Researcher: The target is a PAS domain-containing protein from Geovibrionaceae, and the binder is a 63-residue, three-helix miniprotein.
Target sequence: METAVQKTREEVVEAFRMMWGTYPAPVMLITYKHEIVAVNELCASYGTPLGVKCSSLGEAGSHSHCVAAEARRSGKPARKVCYVPSMDMVYDGYWIPVEGEYMIHFGNDITEHVDAERYKNLR
Starting binder: GDEEDEAAVKAFQELVQNNPEDKEAIIRAFQRVRRRLKKRGNPAALSKLKIIIMIYYMIYMMN

Predicted complex (target, then binder):
Amino acid sequence: METAVQKTREEVVEAFRMMWGTYPAPVMLITYKHEIVAVNELCASYGTPLGVKCSSLGEAGSHSHCVAAEARRSGKPARKVCYVPSMDMVYDGYWIPVEGEYMIHFGNDITEHVDAERYKNLR
Amino acid sequence: GDEEDEAAVKAFQELVQNNPEDKEAIIRAFQRVRRRLKKRGNPAALSKLKIIIMIYYMIYMMN
């Protein structure tokens, strides 16, 4: 049986679309090398490109690369809340490893739900 | 009105789609349109604007 066989890219993408397709915020399926292989319906409706490598350059003081790398190394979900100065936004980001060296990445703008001052001084 | 708000969001979306490498221009345009939409009190247009910039951030500024 297939319990030891790694899923194909097509199988992972199909599962992602089934479970995340109608999620009401942007969601991306990326590789461990940060290539975007699929996006949910909302992202697609805004013309989100596929096959693009996400930039490794975060905003000054961002630690999102460290969090994504931690998720990759541990194989376990990771979450980080950070302040994005250029957008005056508090971003609640998630990286969820899935089978085959893929990650589900999404985040929420929680600026209006938190005291943003608490996050502006974190590094 | 609402028609002008939607046009502003669409213009921002086109800027992002056509010039994704110009991070500085995109951030300035986002800030300008957001300020205008907040003064207008149009939450639907503001929500669309926030989705566009969030997708941009996730692709070009975070990873």
């Amino acid at each position: 049986m297939e319990t030891a066989v790694q899923k194909t890219r097509e199988e992972v993408v199909e599962a992602f679309r089934m479970m995340w397709g109608t999620y009401p915020a942007p969601v991306m399926l990326i590789t461990y090398k940060h290539e975007i292989v699929a996006v949910n319906e909302l992202c697609a409706s805004y013309g989100t490109p596929l096959g693009v490598k996400c930039s490794s350059l975060g905003e000054a003081g961002s630690h999102s690369h460290c969090v994504a790398a931690e998720a990759r190394r541990s194989g376990k979900p990771a979450r980080k809340v950070c302040y994005v100065p250029s957008m005056d936004m508090v971003y609640d980001g998630y990286w969820i490893p899935v089978e085959g060296e893929y990650m589900i990445h999404f985040g929420n703008d929680i600026t209006e739900h938190v005291d943003a001052e608490r996050y502006k001084n974190l590094r | 009105g609402d028609e002008e708000d939607e046009a502003a969001v669409k213009a921002f979306q086109e800027l992002v789609q056509n010039n994704p490498e110009d991070k500085e221009a995109i951030i300035r345009a986002f800030q300008r349109v957001r300020r205008r939409l907040k003064k207008r009190g149009n939450p639907a247009a503001l929500s669309k604007l926030k989705i566009i910039i969030m997708i941009y951030y996730m692709i070009y500024m975070m990873n």
How does the starting design sit?

Modeller: Helix 3 does most of the work. Its Ile51, Ile52 and Ile55 gather around target Tyr46, while Met54, Tyr57 and Met58 cover a patch including target Met89, Tyr91 and His105. Ile59 reaches target Met28 and Ile36, and Met62, just past the helix, lies against target Trp95. Helix 2 adds Ile27 and Phe30 against target Met87, and helix 1 offers Gln13 and Gln17, whose side chains hydrogen-bond to the backbone of Tyr46. Lys50 forms a salt bridge with target Glu112. All of this, including every verdict on binding below, is computed from modelled complexes, not measured.

Researcher: Round 1 changes two helix 3 positions, K50V + Y57H. What happens?

Modeller: The pair scores level with the template, which stays. Val50 loses the salt bridge with target Glu112 and makes only slight contact with Met89 and Asp109. His57 still lies against target Val84, Met87 and Tyr91, but leaves Met89. The retained contact at 57 may help explain the small effect.

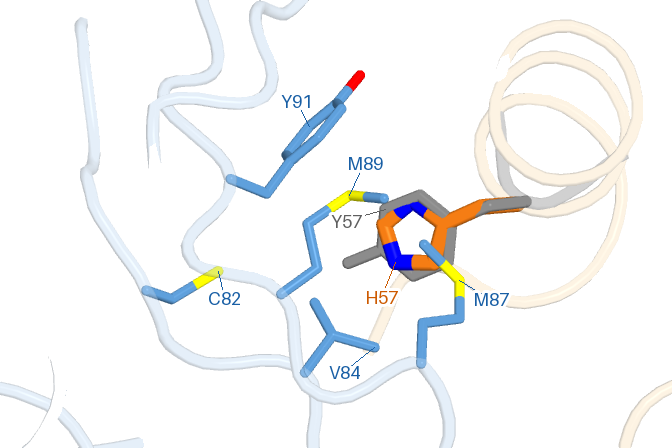
Y57H beside target Val84, Met87 and Tyr91, with the old side chain gray, the new one orange and the target's residues blue. Here and below, any dashes link polar atoms that lie close in one sampled model; the discussion ignores those that don't recur across predictions.

Researcher: Round 2 takes F30V on helix 2 with I51F on helix 3. Does binding shift?

Modeller: Predicted affinity is essentially unchanged, so the template stays. Val30 keeps Phe30's contact with target Met87. Phe51 holds on to target Leu42 and Tyr46 and adds Pro26. Both replacements are still hydrophobic, which probably lets them fill the same roles.

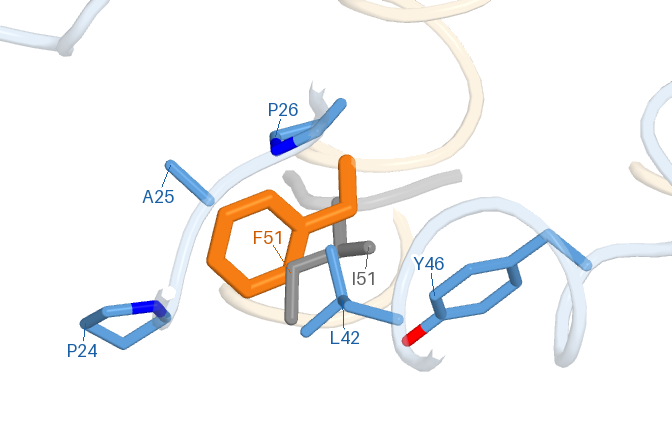
I51F with target Pro26, Leu42 and Tyr46.

Researcher: In round 3, Q13V on helix 1 joins Y60I on helix 3. What is the prediction?

Modeller: This pair is predicted to impair binding, and the template stays. Gln13's hydrogen bond to the backbone of target Tyr46 disappears, and Val13 only grazes that residue. Ile60 loses the light contacts Tyr60 had around target Leu57. Valine's short, nonpolar side chain may be a poor substitute for glutamine here, though the two mutations can't be separated.

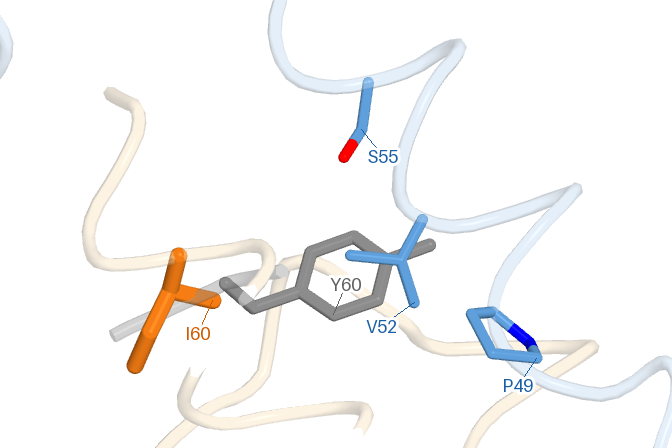
Y60I near target Pro49, Val52 and Ser55.

Researcher: Round 4 is I27T + I53M, on helices 2 and 3. Better or worse?

Modeller: Neither: it scores about the same as the template, which carries on. Thr27 keeps target Ser86 but gives up Met87. Met53 still rests against Met87, as Ile53 did, and that may soften the loss.

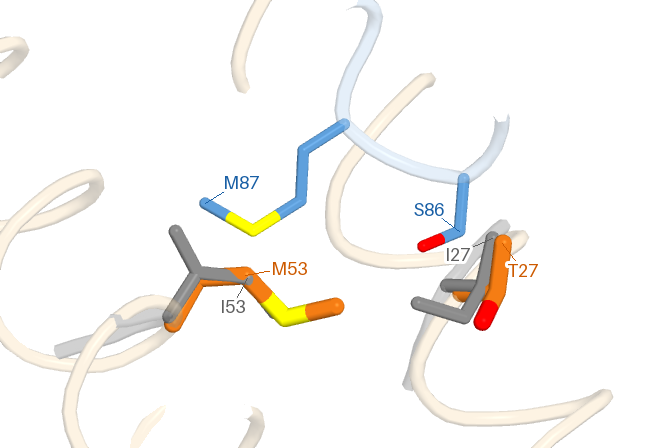
I27T and I53M with target Ser86 and Met87.

Researcher: Round 5 puts three mutations on helix 3: I51M + M58S + I59F. How do they fare?

Modeller: Together they score below the template, so it is kept. Met51 holds its old contacts and gains target Pro26. Ser58 trades Met58's broad contact with target Pro26, Met28 and His105 for hydrogen bonds to Tyr91 and, through its own backbone, His105. Phe59 keeps target Met28 and Ile36 but loses Pro49 and a backbone pairing with Ser55. The small, polar serine probably covers this greasy area less well, but the trio hides each share.

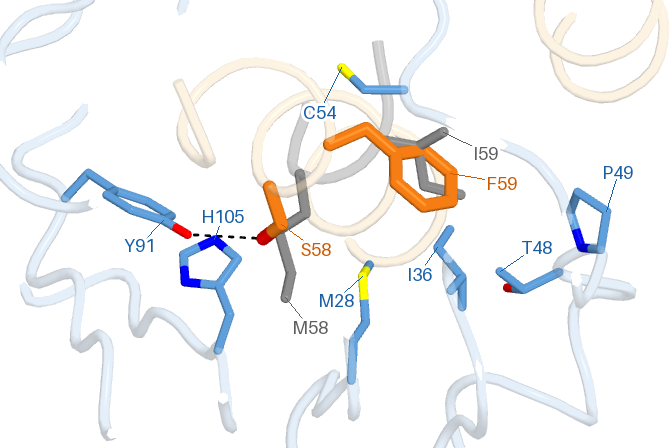
M58S and I59F with target Met28, Ile36, Tyr91 and His105.

Researcher: Round 6 stays on helix 3 with K48A + K50R + I51Q. Does the template change?

Modeller: No; predicted affinity decreases. Arg50 bridges to target Asp109 instead of Glu112, so a charge pair survives. Gln51 keeps target Tyr46 but drops Leu42, and Ala48 loses a marginal contact. Polar glutamine is plausibly a weaker match for Leu42, though no single mutation can be blamed.

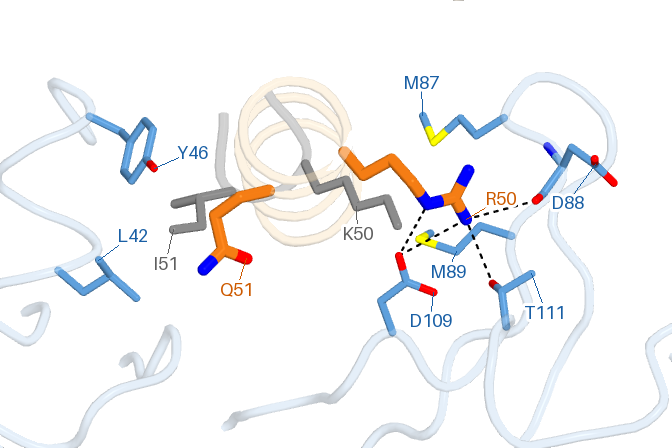
K50R and I51Q with target Leu42, Tyr46, Asp109 and neighbouring residues.

Researcher: Round 7 spreads out: I27W on helix 2, I59D on helix 3 and M62H in the tail. What comes of it?

Modeller: The trio is predicted to impair binding; the template remains. Trp27 keeps both of Ile27's contacts, and His62 keeps Met62's while adding hydrogen bonds to target Ser64 and His105. Asp59, by contrast, hardly meets target Met28 and Ile36. A charged side chain beside those hydrophobic residues is the likeliest problem, but that is an inference.

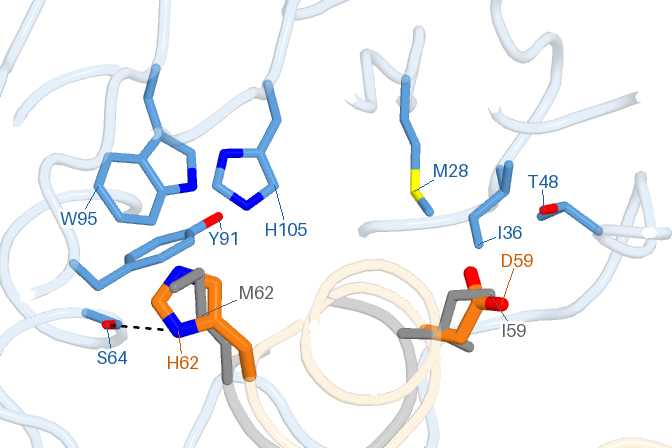
I59D and M62H with target Met28, Ile36, Ser64, Trp95 and His105.

Researcher: Round 8 combines I27V and R34A on helix 2 with Y60F on helix 3. Where does that land?

Modeller: On a par with the template, which stays. Val27 loses target Met87 but keeps Ser86. Ala34 gives up Arg34's hydrogen bond to the backbone of Met87. Phe60 now sits firmly against target Leu57, and Lys50 adds a salt bridge with Asp109. Those gains may offset the losses.

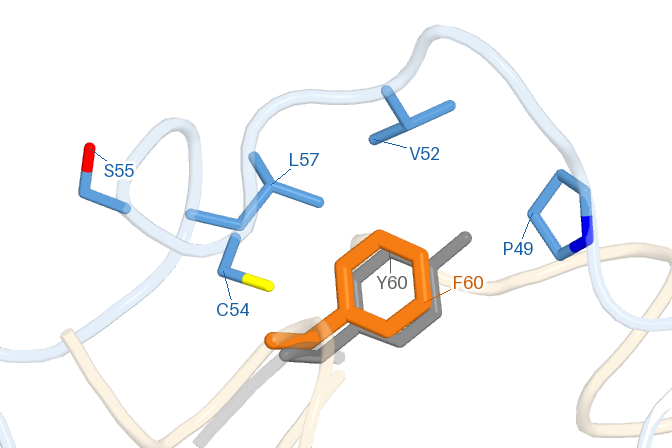
Y60F near target Leu57, Ser55 and Pro49.

Researcher: Round 9 pairs Q13L on helix 1 with M62E in the tail. What is predicted?

Modeller: This pair scores above the template and becomes the new one. Leu13 swaps Gln13's hydrogen bond for direct contact with the side of target Tyr46. Glu62 stays against target Tyr91, Trp95 and His105, and hydrogen-bonds to Tyr91 and His105. An acidic side chain plausibly suits those polar groups, but the gain belongs to the pair.

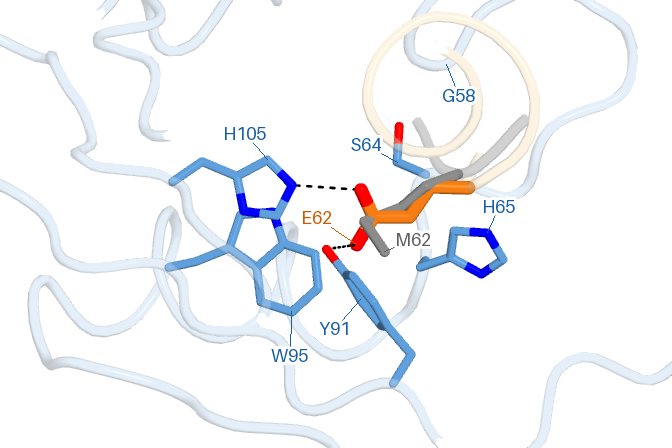
M62E with target Tyr91, Trp95, His105 and Ser64.

Researcher: From that template, round 10 tries I55F + E62F. What do two phenylalanines do?

Modeller: They score far below the template, so it is retained. Phe62 gives up Glu62's hydrogen bonds and turns to a greasier set, including target Ile30, Ala68 and Met103. Phe55 loses target Pro26 and Tyr46, reaching Val39 and Pro49 instead. The larger rings may force this rearrangement; which one costs more is unknown.

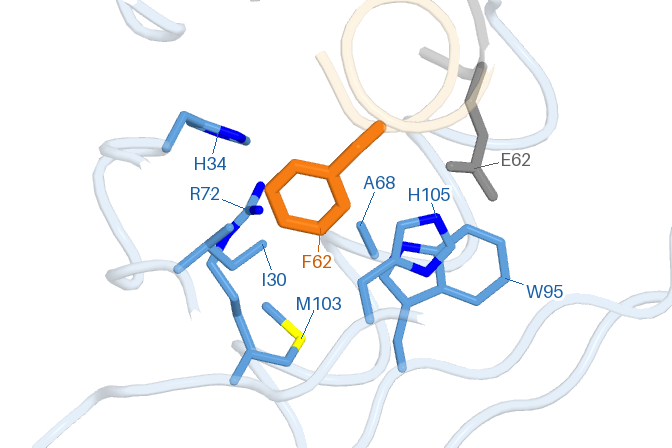
E62F with target Ile30, Ala68, Trp95, Met103 and His105, the old binder laid onto the new pose.

Researcher: Round 11 is F30G + K50E + I51W, across helices 2 and 3. The effect?

Modeller: Predicted affinity falls sharply, and the template holds. Gly30 and Glu50 have no steady contact with the target, so Met87 loses a partner and the Glu112 salt bridge is gone. Trp51 keeps target Leu42 but moves off Tyr46. Glu50 also puts negative charge where target Glu112 and Asp109 are already acidic, a likely but unproven contributor.

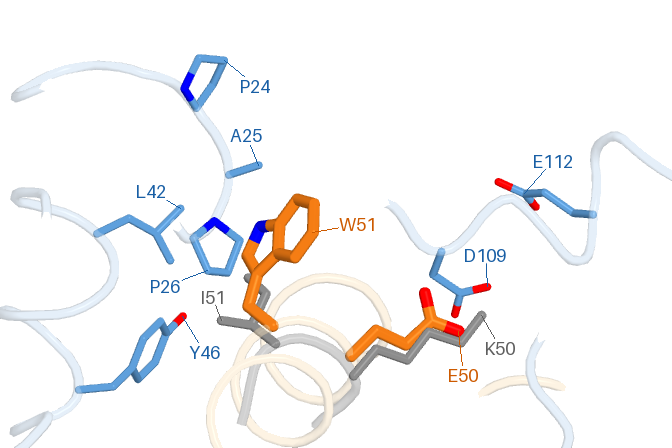
K50E and I51W with target Pro26, Leu42, Tyr46, Asp109 and Glu112.

Researcher: Round 12 brings back I51W, now with I55S. Is it any different?

Modeller: It scores level with the template, which is not replaced. The binder's pose shifts. Trp51 touches target Pro26, Leu42 and Tyr46, while Ser55 keeps Cys43 and Tyr46 and hydrogen-bonds to Thr48 through its backbone. Lys50 loses its salt bridge, but Lys23 gains a hydrogen bond to the backbone of Ser56. New contacts may compensate for lost ones.

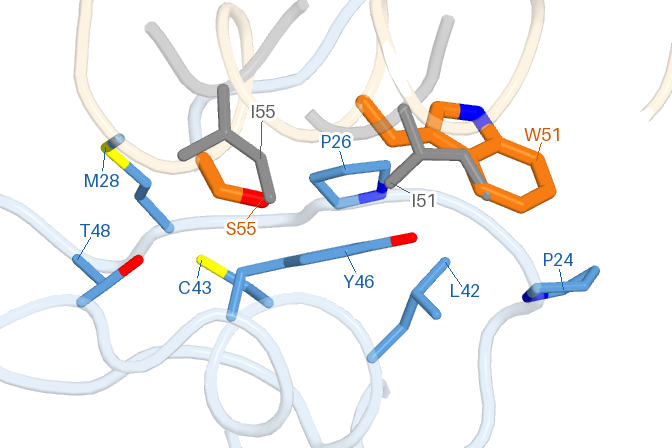
I51W and I55S with target Pro26, Leu42, Cys43, Tyr46 and Thr48.

Researcher: Round 13 is M54K + M58I on helix 3, plus N63E at the very end. What now?

Modeller: The trio is predicted to impair binding, so the template is unchanged. Lys54 keeps only target Pro26 from Met54's wide set, which included Met89 and Tyr91. Ile58 keeps Met28 but loses His105 and Phe106. Glu63 makes only glancing contacts. Losing so much hydrophobic coverage probably hurts, though the shares are unresolved.

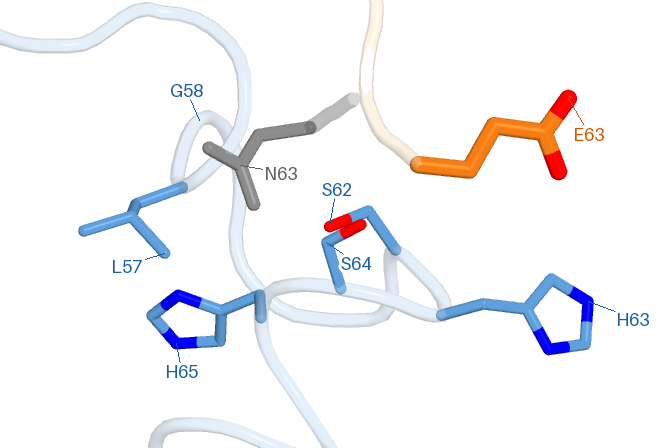
N63E near target Ser62, Ser64 and His65.

Researcher: Round 14 takes Q17F on helix 1 with M54P + M58L on helix 3. How does that score?

Modeller: Far below the template, which stays. Phe17 trades a hydrogen bond to the backbone of target Tyr46 for contact with Gly47, Thr48 and Pro49. Leu58 keeps all of Met58's contacts, but Pro54 retains only traces of Met54's. Proline tends to disrupt helices, making it the prime suspect, though not an isolated one.

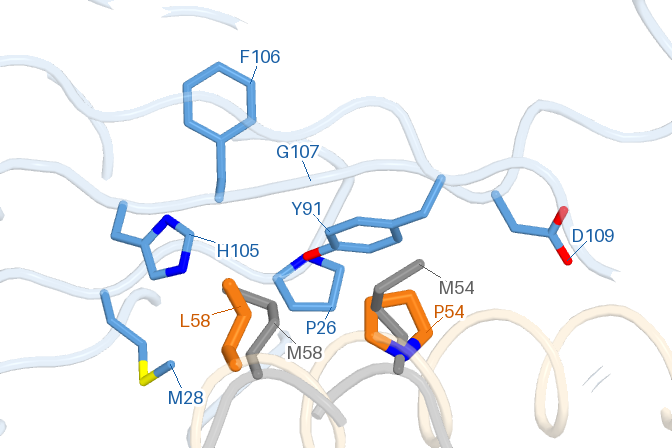
M54P and M58L with target Met28, Tyr91, His105 and Gly107.

Researcher: Round 15 goes aromatic at two positions, L13Y on helix 1 and I55W on helix 3. Any gain?

Modeller: None; predicted affinity drops steeply and the template is kept. The contacts don't account for this. Tyr13 still meets target Tyr46, and Trp55 keeps Pro26, Cys43 and Tyr46 while hydrogen-bonding to Thr48. Crowding from the added bulk is possible, but only a guess.

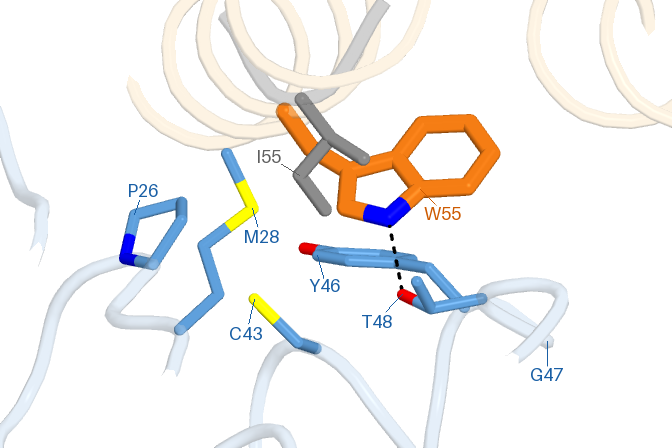
I55W with target Pro26, Cys43, Tyr46 and Thr48.

Researcher: Round 16 is Q17L on helix 1 with M54L + I59V on helix 3. What is the verdict?

Modeller: The trio is predicted to improve binding and becomes the new template. Leu17 gives up Gln17's hydrogen bond and rests against target Gly47. Leu54 keeps Pro26, Met89, Tyr91 and Asn108 but leaves Gly107 and Asp109. Val59 still meets Met28 and Ile36, and neighbouring Met58 gains Tyr91 and Gly107. Compact hydrophobic side chains seem to suit this surface, but the credit is shared.

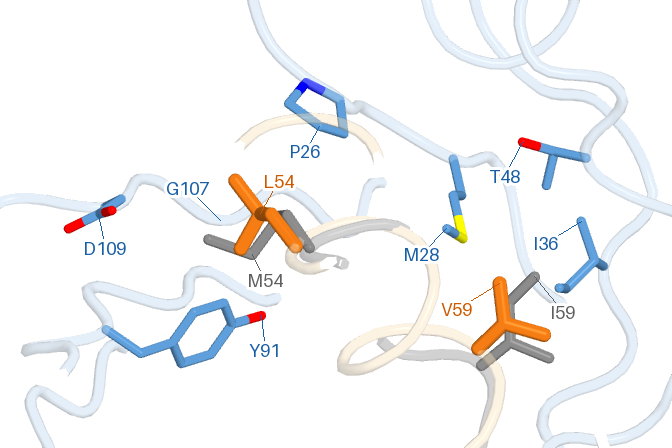
M54L and I59V with target Pro26, Met28, Ile36 and Tyr91.

Researcher: Round 17 trims helix 1 with V16A and helix 3 with I51T. Does that matter?

Modeller: Hardly: predicted affinity holds steady, and the template stands. Position 16 has no steady target contact before or after. Thr51 still reaches target Leu42 and Tyr46, which may be why the swap is tolerated, even though Glu62 loses its contacts with Ser62 and Ser64.

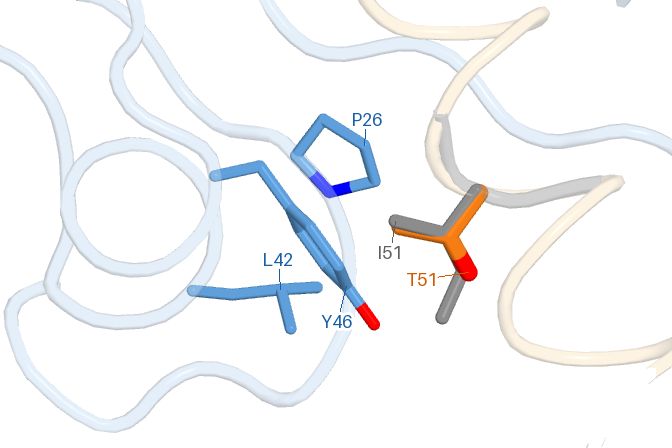
I51T with target Pro26, Leu42 and Tyr46.

Researcher: Which design is best overall, then?

Modeller: The round 16 template, which carries Q13L + Q17L + M54L + I59V + M62E and scores above the starting design. Its predicted interface is confident, though real binding remains untested.
Final binder: GDEEDEAAVKAFLELVLNNPEDKEAIIRAFQRVRRRLKKRGNPAALSKLKIIILIYYMVYMEN

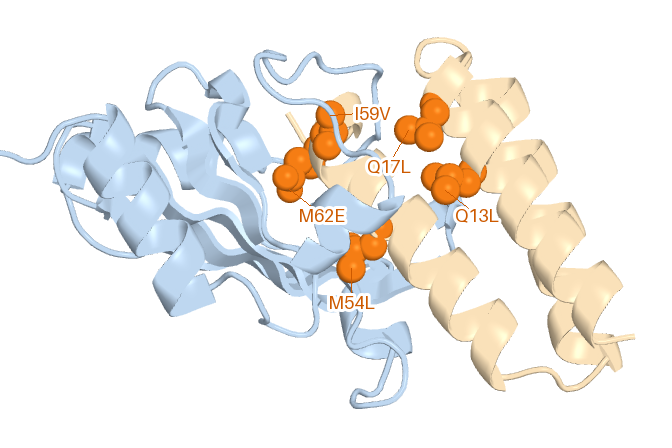
The whole final complex, target pale blue and binder pale orange, with the side chains that differ from the start as orange spheres.

Researcher: What does this target want from a binder?

Modeller: The predictions favor a mostly hydrophobic helix 3. Position 54 wants a nonpolar side chain such as leucine; lysine and proline both appear in losing sets. Methionine at 58 is worth keeping, since every set replacing it scores lower, though never in isolation. At 59, valine or isoleucine suits target Met28 and Ile36, while aspartate and phenylalanine are doubtful. Keep isoleucine at 55: phenylalanine and tryptophan both accompany large drops, and serine holds level only with a shifted pose.

On helix 1, leucine at 13 and 17 belongs to the improving sets, near target Tyr46 and Gly47. At 62, glutamate appears to suit Tyr91 and His105, and phenylalanine looks risky.

Other positions are more forgiving. Position 51 accepts phenylalanine or threonine in level-scoring pairs, and position 27 accepts threonine or valine. At 30, valine passes, but glycine sits in a badly losing set. Lysine at 50 can pair with Glu112, yet valine there costs little in its pair; the change to avoid is acidic glutamate. Most of these mutations were tested in company, so each lesson is a lead to test singly.